User: How does a nanobody grip a largely helical surface where greasy methionines and isoleucines lie among charged side chains? The target is small ribosomal subunit protein bS16 from Bdellovibrionales.

Target: MVVIRLARFGKKHLSLYRVTVADQKYAATGRYLEIVGHFNQIPKGKDVGLTLKMDRVNHWIKLGAKPTERVMGLIRKYEKTEQKT

Starting nanobody: QVQLQESGGGLVQAGGSLRLSCAASGSTSSIDRFGWYRQAPGKEREFVAGILFRSITDYADSVKGRFTISRDNDTVYLQMNSLKPEDTAVYYCAAASRGYSFKESSFDYWGQGTQVTVSS

A model of the two together, with the target as the first chain:
Amino acid sequence: MVVIRLARFGKKHLSLYRVTVADQKYAATGRYLEIVGHFNQIPKGKDVGLTLKMDRVNHWIKLGAKPTERVMGLIRKYEKTEQKT
Amino acid sequence: QVQLQESGGGLVQAGGSLRLSCAASGSTSSIDRFGWYRQAPGKEREFVAGILFRSITDYADSVKGRFTISRDNDTVYLQMNSLKPEDTAVYYCAAASRGYSFKESSFDYWGQGTQVTVSS
Repeated sequence: MVVIRLARFGKKHLSLYRVTVADQKYAATGRYLEIVGHFNQIPKGKDVGLTLKMDRVNHWIKLGAKPTERVMGLIRKYEKTEQKT
Repeated sequence: QVQLQESGGGLVQAGGSLRLSCAASGSTSSIDRFGWYRQAPGKEREFVAGILFRSITDYADSVKGRFTISRDNDTVYLQMNSLKPEDTAVYYCAAASRGYSFKESSFDYWGQGTQVTVSS
């Protein structure tokens, strides 16, 4: 099953994530089909905390990919932020 | 605990336009999905359009390019252009707080419907 999920990466002292489309059977930091965003759980100063390629997210959801609850929350947050600007 | 109220239905000549509105009230803070369904007499209710969050949309093939779903807070709209007699139906608004599917069974709340009649 294809899922949209967070894959941790980056420095040991920072929690950085890619928003990835992947087959569920692979490890979260393993093989993936596409990167559709980035999430910095603890952004500092001028760091951008969340980016999403919403056209790619929409594309994969229409094809039946299942977003995790964390990803659903990030999409909701992203759209509220974008609507205000 | 969510109530949905459709409005904007009516009689319109073929080729004309209507805009349906669906206002959600009650415990609406967690509603992620809205959908529009329609049911013509003697037919099963069918999907028309759906919106997840604010920008993830899907449409039935029969209405692509003619209908546009949009959302403003707890109100969802269906702009219907180039209407045809086969668009005649009762249009229902649906809502759900979780999930990502636009399948009919995935929606928790339903409005009472608004009649759209397209004359030739």

Model: It has to cover the nonpolar groups while accommodating the charges beside them, and the starting design has no convincing predicted binding mode. All structures and binding effects here are a model's educated guesses, not measurements. Numbering runs sequentially along each chain, without an antibody scheme, and mutations are always in the binder.

User: Would aspartate 32 to arginine, with aspartate 58 to glutamine, hurt the binder's grip?

Model: No, predicted binding improves, making this the current lead. A defined pose appears: Arg32 in CDR1 forms a salt bridge with target Glu69 and lies against Met72, while Gln58 in CDR2 meets target Lys62. Removing negative charges may suit this site, but neither mutation is tested alone.

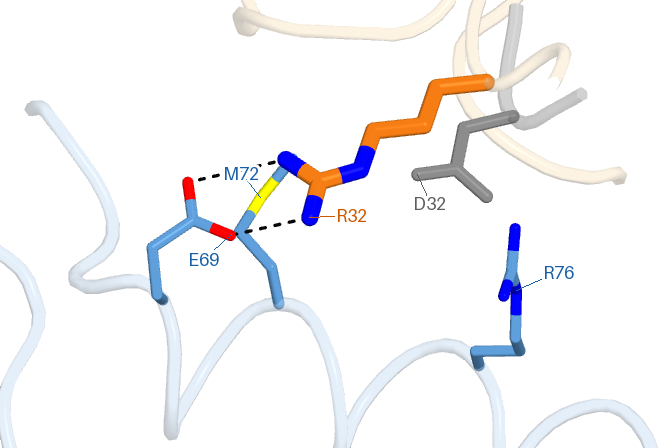
Aspartate 32 to arginine, old side chain gray and new orange, with target Glu69, Met72 and Arg76 in blue. Dashes in these pictures mark polar contacts in a single prediction; some don't hold up in repeat predictions, and the text doesn't count them.

User: Does the tyrosine 100 to tryptophan design hold on as well?

Model: About as well, by prediction, so Tyr100 stays. Either ring in CDR3 rests on the target loop from Ala65 to Pro67. Tryptophan gains target Gly64 but gives up Met72, perhaps an even trade.

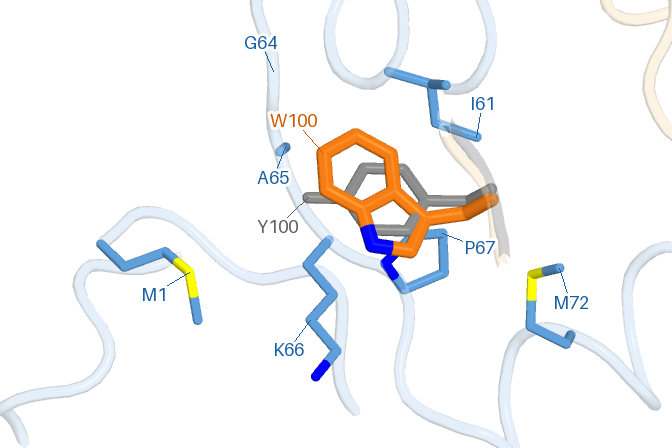
Tyrosine 100 to tryptophan, with target Gly64 through Pro67 and Met72.

User: Is arginine 54 to glycine worth keeping?

Model: Not especially; computed binding barely changes, and Arg54 remains. This CDR2 position loses its hydrogen bond to target Gln83 but keeps its backbone bond to Glu79, suggesting the side chain adds little.

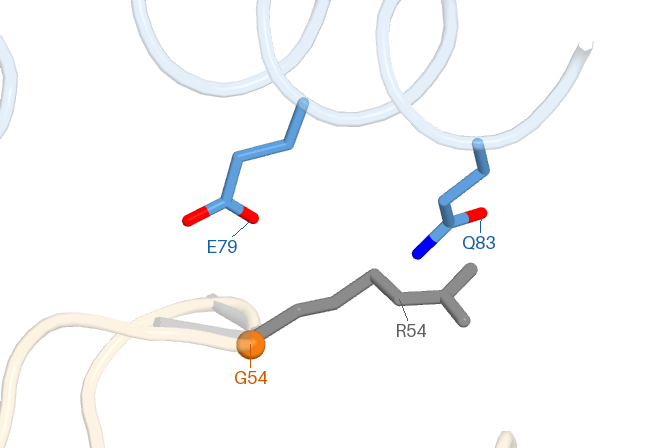
Arginine 54 to glycine, with target Glu79 and Gln83.

User: Would ordering isoleucine 31 to methionine plus arginine 32 to alanine give me a better binder?

Model: No, a far worse one is predicted, with no reliable pose. Ile31 in CDR1 has no consistent target contact, whereas alanine cannot replace Arg32's salt bridge to target Glu69. That loss is the likelier cause, though the pairing leaves it unproven.

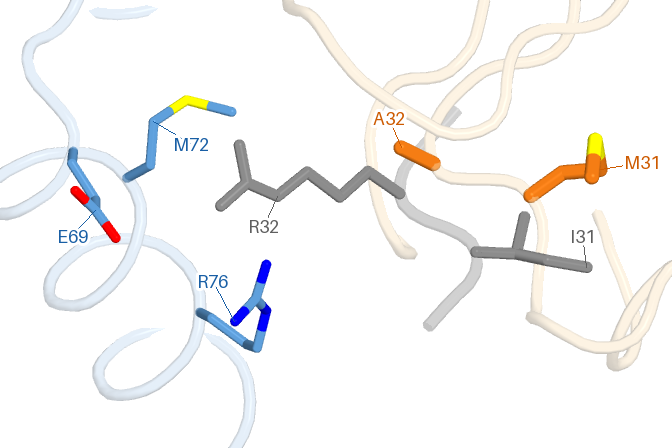
Isoleucine 31 to methionine and arginine 32 to alanine, with target Glu69, Met72 and Arg76.

User: What happens to affinity with glycine 99 to alanine?

Model: Predicted affinity falls sharply. Gly99 in CDR3 only grazes target Met72, yet adding a methyl group leaves no trustworthy pose. The contact alone does not explain this; the loop may need glycine's small size or unusual backbone angles.

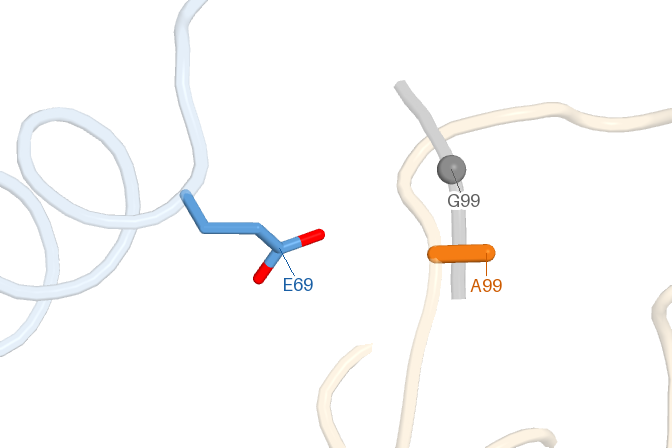
Glycine 99 to alanine, with target Glu69.

User: What's the verdict on isoleucine 56 to leucine with threonine 57 to histidine?

Model: Favorable: modelled binding improves, and both CDR2 mutations enter the current lead. Leu56 keeps isoleucine's contacts with target Met54, Asn58 and Ile75 but drops Ile61. Where Thr57 merely brushes target Asn58 and Lys62, His57 makes a backbone hydrogen bond to Asn58. Together they may seat this strand better.

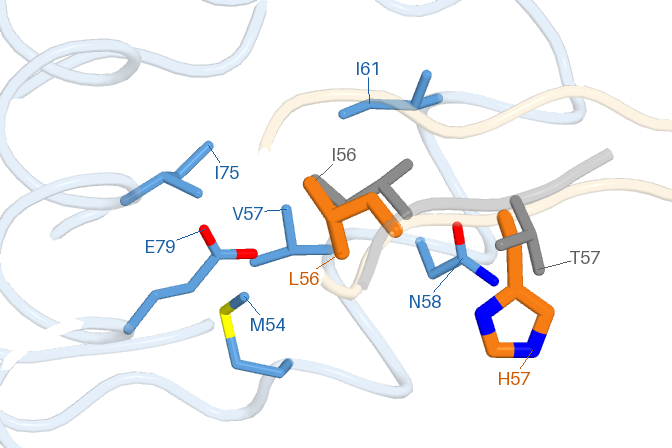
Isoleucine 56 to leucine and threonine 57 to histidine, with target Met54, Asn58, Ile61 and Ile75.

User: Would arginine 32 to lysine plus phenylalanine 53 to aspartate hurt the grip?

Model: Yes, it is expected to weaken greatly, and the pose becomes uncertain. Phe53 in CDR2 covers target Met72, Ile75 and Arg76, where burying a carboxylate is probably costly. Lys32 keeps its positive charge but may reach target Glu69 differently, so either mutation could contribute.

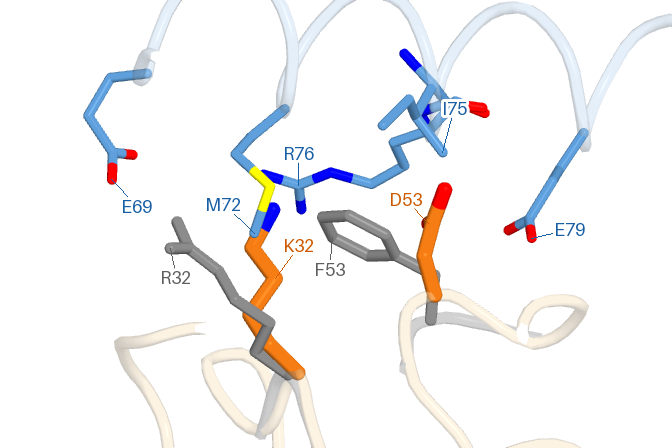
Arginine 32 to lysine and phenylalanine 53 to aspartate, overlaid on the earlier pose, with target Glu69, Met72, Ile75 and Arg76.

User: With arginine 32 to tyrosine and histidine 57 to tyrosine, does it hold on as before?

Model: No, far less well in the prediction, which finds no dependable placement. Tyr32 lacks the charge to pair with target Glu69, and Tyr57 might disturb the backbone bond to target Asn58. Their effects cannot be separated.

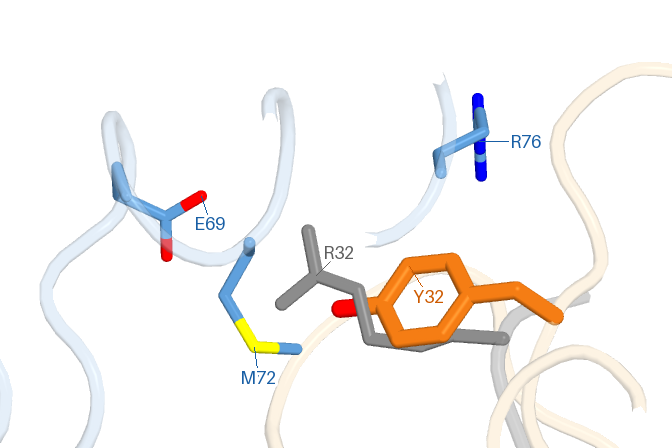
Arginine 32 to tyrosine, with target Glu69, Met72 and Arg76.

User: Would leucine 56 to valine be worth adopting?

Model: No, predicted binding declines. Valine touches target Ile61 in place of Met54, Asn58 and Ile75. Binder Ser55 gains packing against target Glu79, but apparently too little to offset valine's shorter reach.

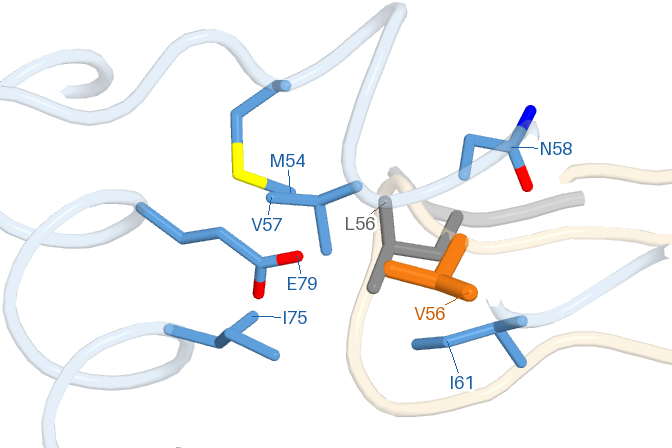
Leucine 56 to valine, with target Met54, Asn58, Ile61 and Ile75.

User: Would histidine 57 to lysine give me a better binder?

Model: Yes, a better one is predicted, and Lys57 joins the current lead. Both residues make the same backbone hydrogen bond to target Asn58, so the contacts leave this gain unexplained.

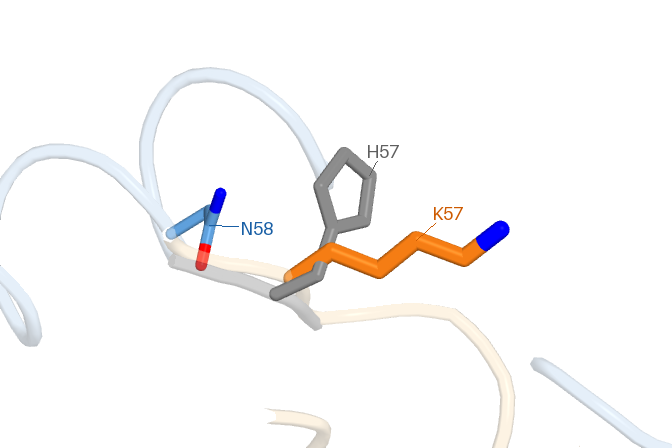
Histidine 57 to lysine, with target Asn58.

User: How does affinity respond to leucine 56 to methionine?

Model: Computed affinity falls. Methionine keeps leucine's partners and adds target Val57. Elsewhere, binder Gln58 gains a hydrogen bond to target Asn58, Tyr100 meets target Met72, and Arg32 no longer sits close to the target's positive Arg76. These changes look helpful and do not explain the decline; one possibility is the cost of immobilizing a more flexible side chain.

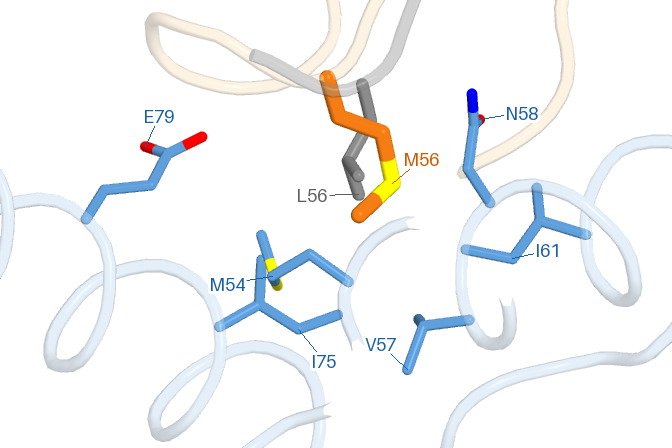
Leucine 56 to methionine, with target Met54, Val57, Asn58 and Ile75.

User: What's the verdict on lysine 57 to threonine with glycine 99 to phenylalanine?

Model: Strongly unfavorable for predicted binding, with no settled pose. A bulky ring replacing Gly99 near target Met72 could crowd or reshape the loop, consistent with the alanine result. Replacing Lys57, beside target Asn58, may also cost something.

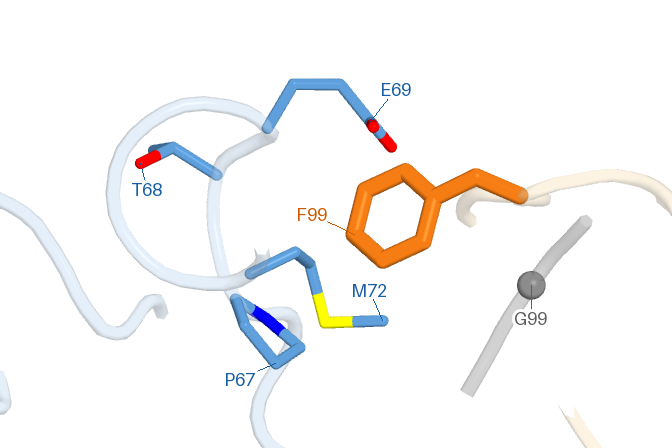
Glycine 99 to phenylalanine, overlaid on the earlier pose, with target Pro67, Thr68, Glu69 and Met72.

User: Would phenylalanine 53 to histidine plus serine 55 to threonine loosen the grip?

Model: Yes, severely, according to a prediction that can no longer place the binder with confidence. Histidine offers target Met72 and Ile75 a more polar ring, while threonine's extra methyl in CDR2 might disrupt Ser55's hydrogen bonding to target Glu79. Either could be responsible.

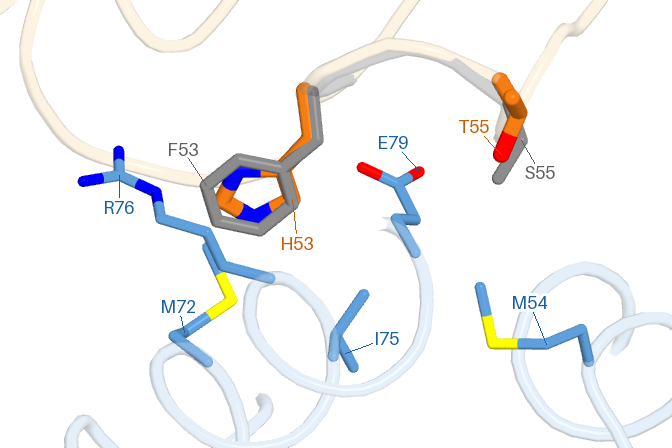
Phenylalanine 53 to histidine and serine 55 to threonine, overlaid on the earlier pose, with target Met72, Ile75, Arg76 and Glu79.

User: Does a design with arginine 32 to asparagine and lysine 57 to threonine hold on as well?

Model: No, its modelled hold is far weaker. Asn32 loses the salt bridge to target Glu69 and only skims Met72, which also loses contact with binder Leu52. Thr57 preserves the backbone bond to target Asn58. This points toward position 32, although position 57 can matter without its contacts changing.

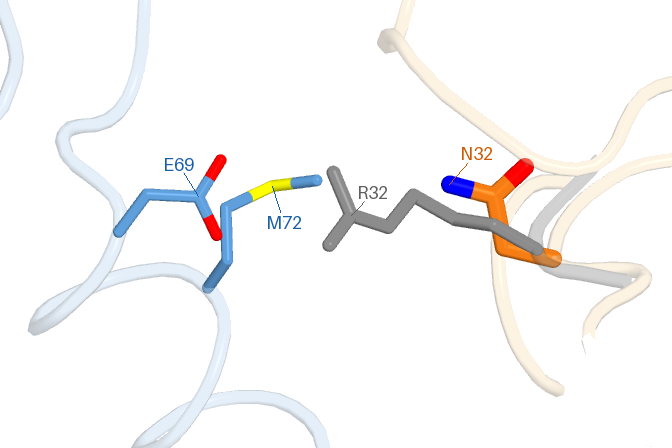
Arginine 32 to asparagine, with target Glu69 and Met72.

User: Is phenylalanine 53 to leucine worth keeping?

Model: Yes, predicted binding improves, and this becomes the current lead. Leucine covers target Met72, Ile75 and Arg76 just as the ring does. Binder Leu52 now also reaches target Ile61, and Arg54 rests against target Glu79, suggesting that a smaller hydrophobic side chain lets CDR2 settle closer.

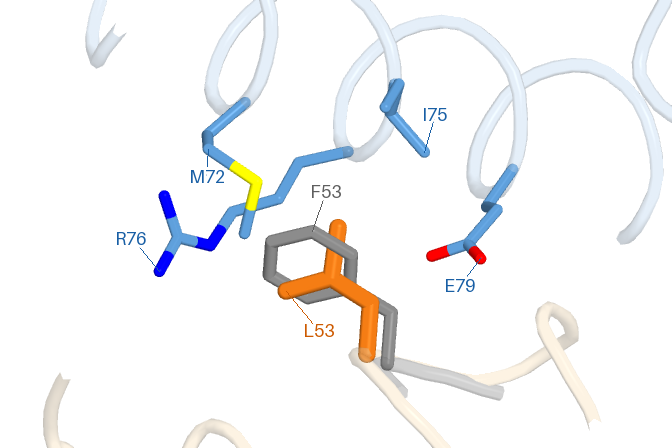
Phenylalanine 53 to leucine, with target Met72, Ile75, Arg76 and Glu79.

User: Would ordering serine 55 to asparagine with lysine 57 to serine get me a better binder?

Model: No, a worse one is expected. The hydrogen bonds to target Glu79 and Asn58 survive, but Asn55 lacks serine's packing against Glu79. A looser fit there, the loss of lysine, or both may account for it.

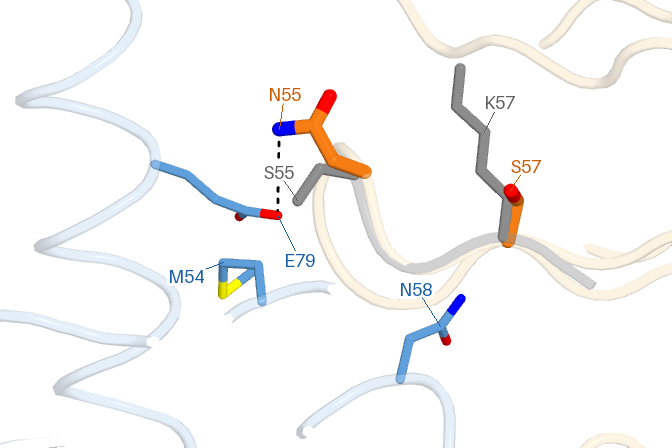
Serine 55 to asparagine and lysine 57 to serine, with target Met54, Asn58 and Glu79.

User: What does arginine 54 to tyrosine do to affinity?

Model: Predicted affinity holds about steady, so the current lead stands. Tyrosine keeps the backbone bond and packing with target Glu79 and adds contact with Arg76, which is no longer close to binder Arg32. As with glycine, the side chain seems to matter little.

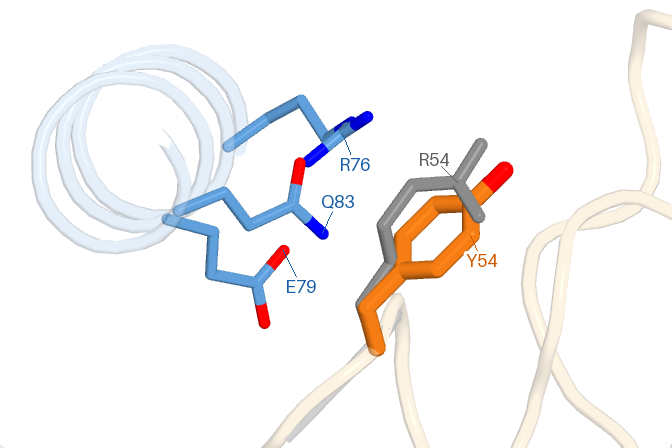
Arginine 54 to tyrosine, with target Arg76, Glu79 and Gln83.

User: Would leucine 53 to lysine hurt the grip?

Model: Yes, computed binding is much weaker, and no credible pose remains. Lysine would bring a charge onto target Met72 and Ile75, beside the already positive Arg76, probably a poor substitute for leucine's nonpolar contact.

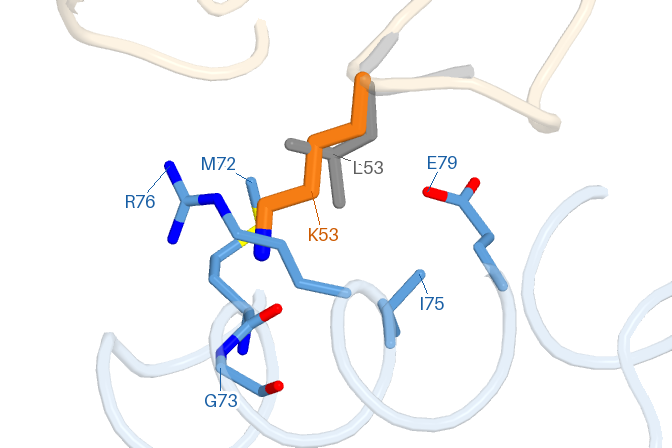
Leucine 53 to lysine, overlaid on the earlier pose, with target Met72, Ile75 and Arg76.

User: What's the verdict on serine 55 to tyrosine?

Model: Unfavorable, with weaker predicted binding. Tyrosine keeps the backbone bond and packing with target Glu79 but loses the side-chain hydrogen bond, and binder Arg54 stops packing there. Its hydroxyl presumably sits too far out to replace serine's.

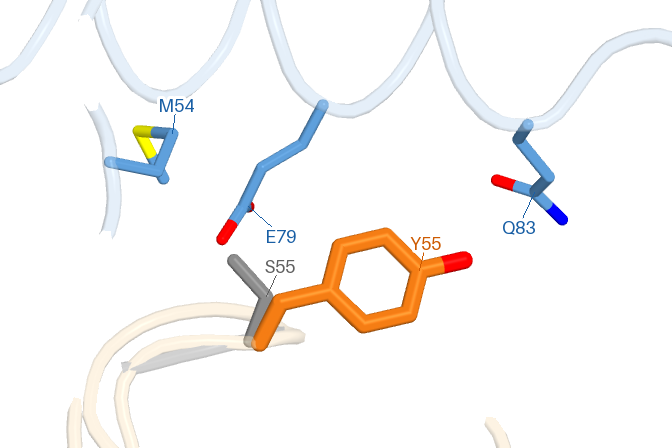
Serine 55 to tyrosine, with target Met54, Glu79 and Gln83.

User: Which design comes out best overall?

Model: The one carrying Arg32, Leu53, Leu56, Lys57 and Gln58. It has a confidently modelled interface and is predicted to bind far better than the start.

Its sequence: QVQLQESGGGLVQAGGSLRLSCAASGSTSSIRRFGWYRQAPGKEREFVAGILLRSLKQYADSVKGRFTISRDNDTVYLQMNSLKPEDTAVYYCAAASRGYSFKESSFDYWGQGTQVTVSS

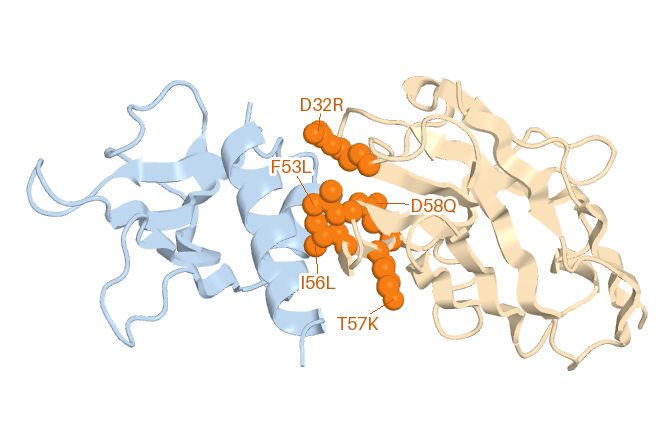
The whole complex, target pale blue and binder pale orange, with side chains that differ from the start as orange spheres.

User: So what does this target want from a binder?

Model: The predictions favor a hydrophobic center supplied by CDR2, with Leu52, Leu53 and Leu56 covering target Met54, Ile61, Met72 and Ile75. Leucine does better than phenylalanine at 53, and better than valine or methionine at 56.

Around that center, they favor Arg32 paired with target Glu69, though it is only ever changed alongside another position, and a small Ser55 bonded to target Glu79. Lys57 bonds through its backbone to target Asn58, Gln58 rests on target Lys62, and either tyrosine or tryptophan at 100 covers the target loop. Binder position 54 tolerates very different side chains. Like charges remain close, Arg32 to target Arg76 and framework Lys64 to target Lys62, with no evidence here that separating them helps.

The predictions argue against charge, and possibly any polarity, at binder position 53, against giving up Arg32, and against bulk at 55 or anything larger than glycine at 99.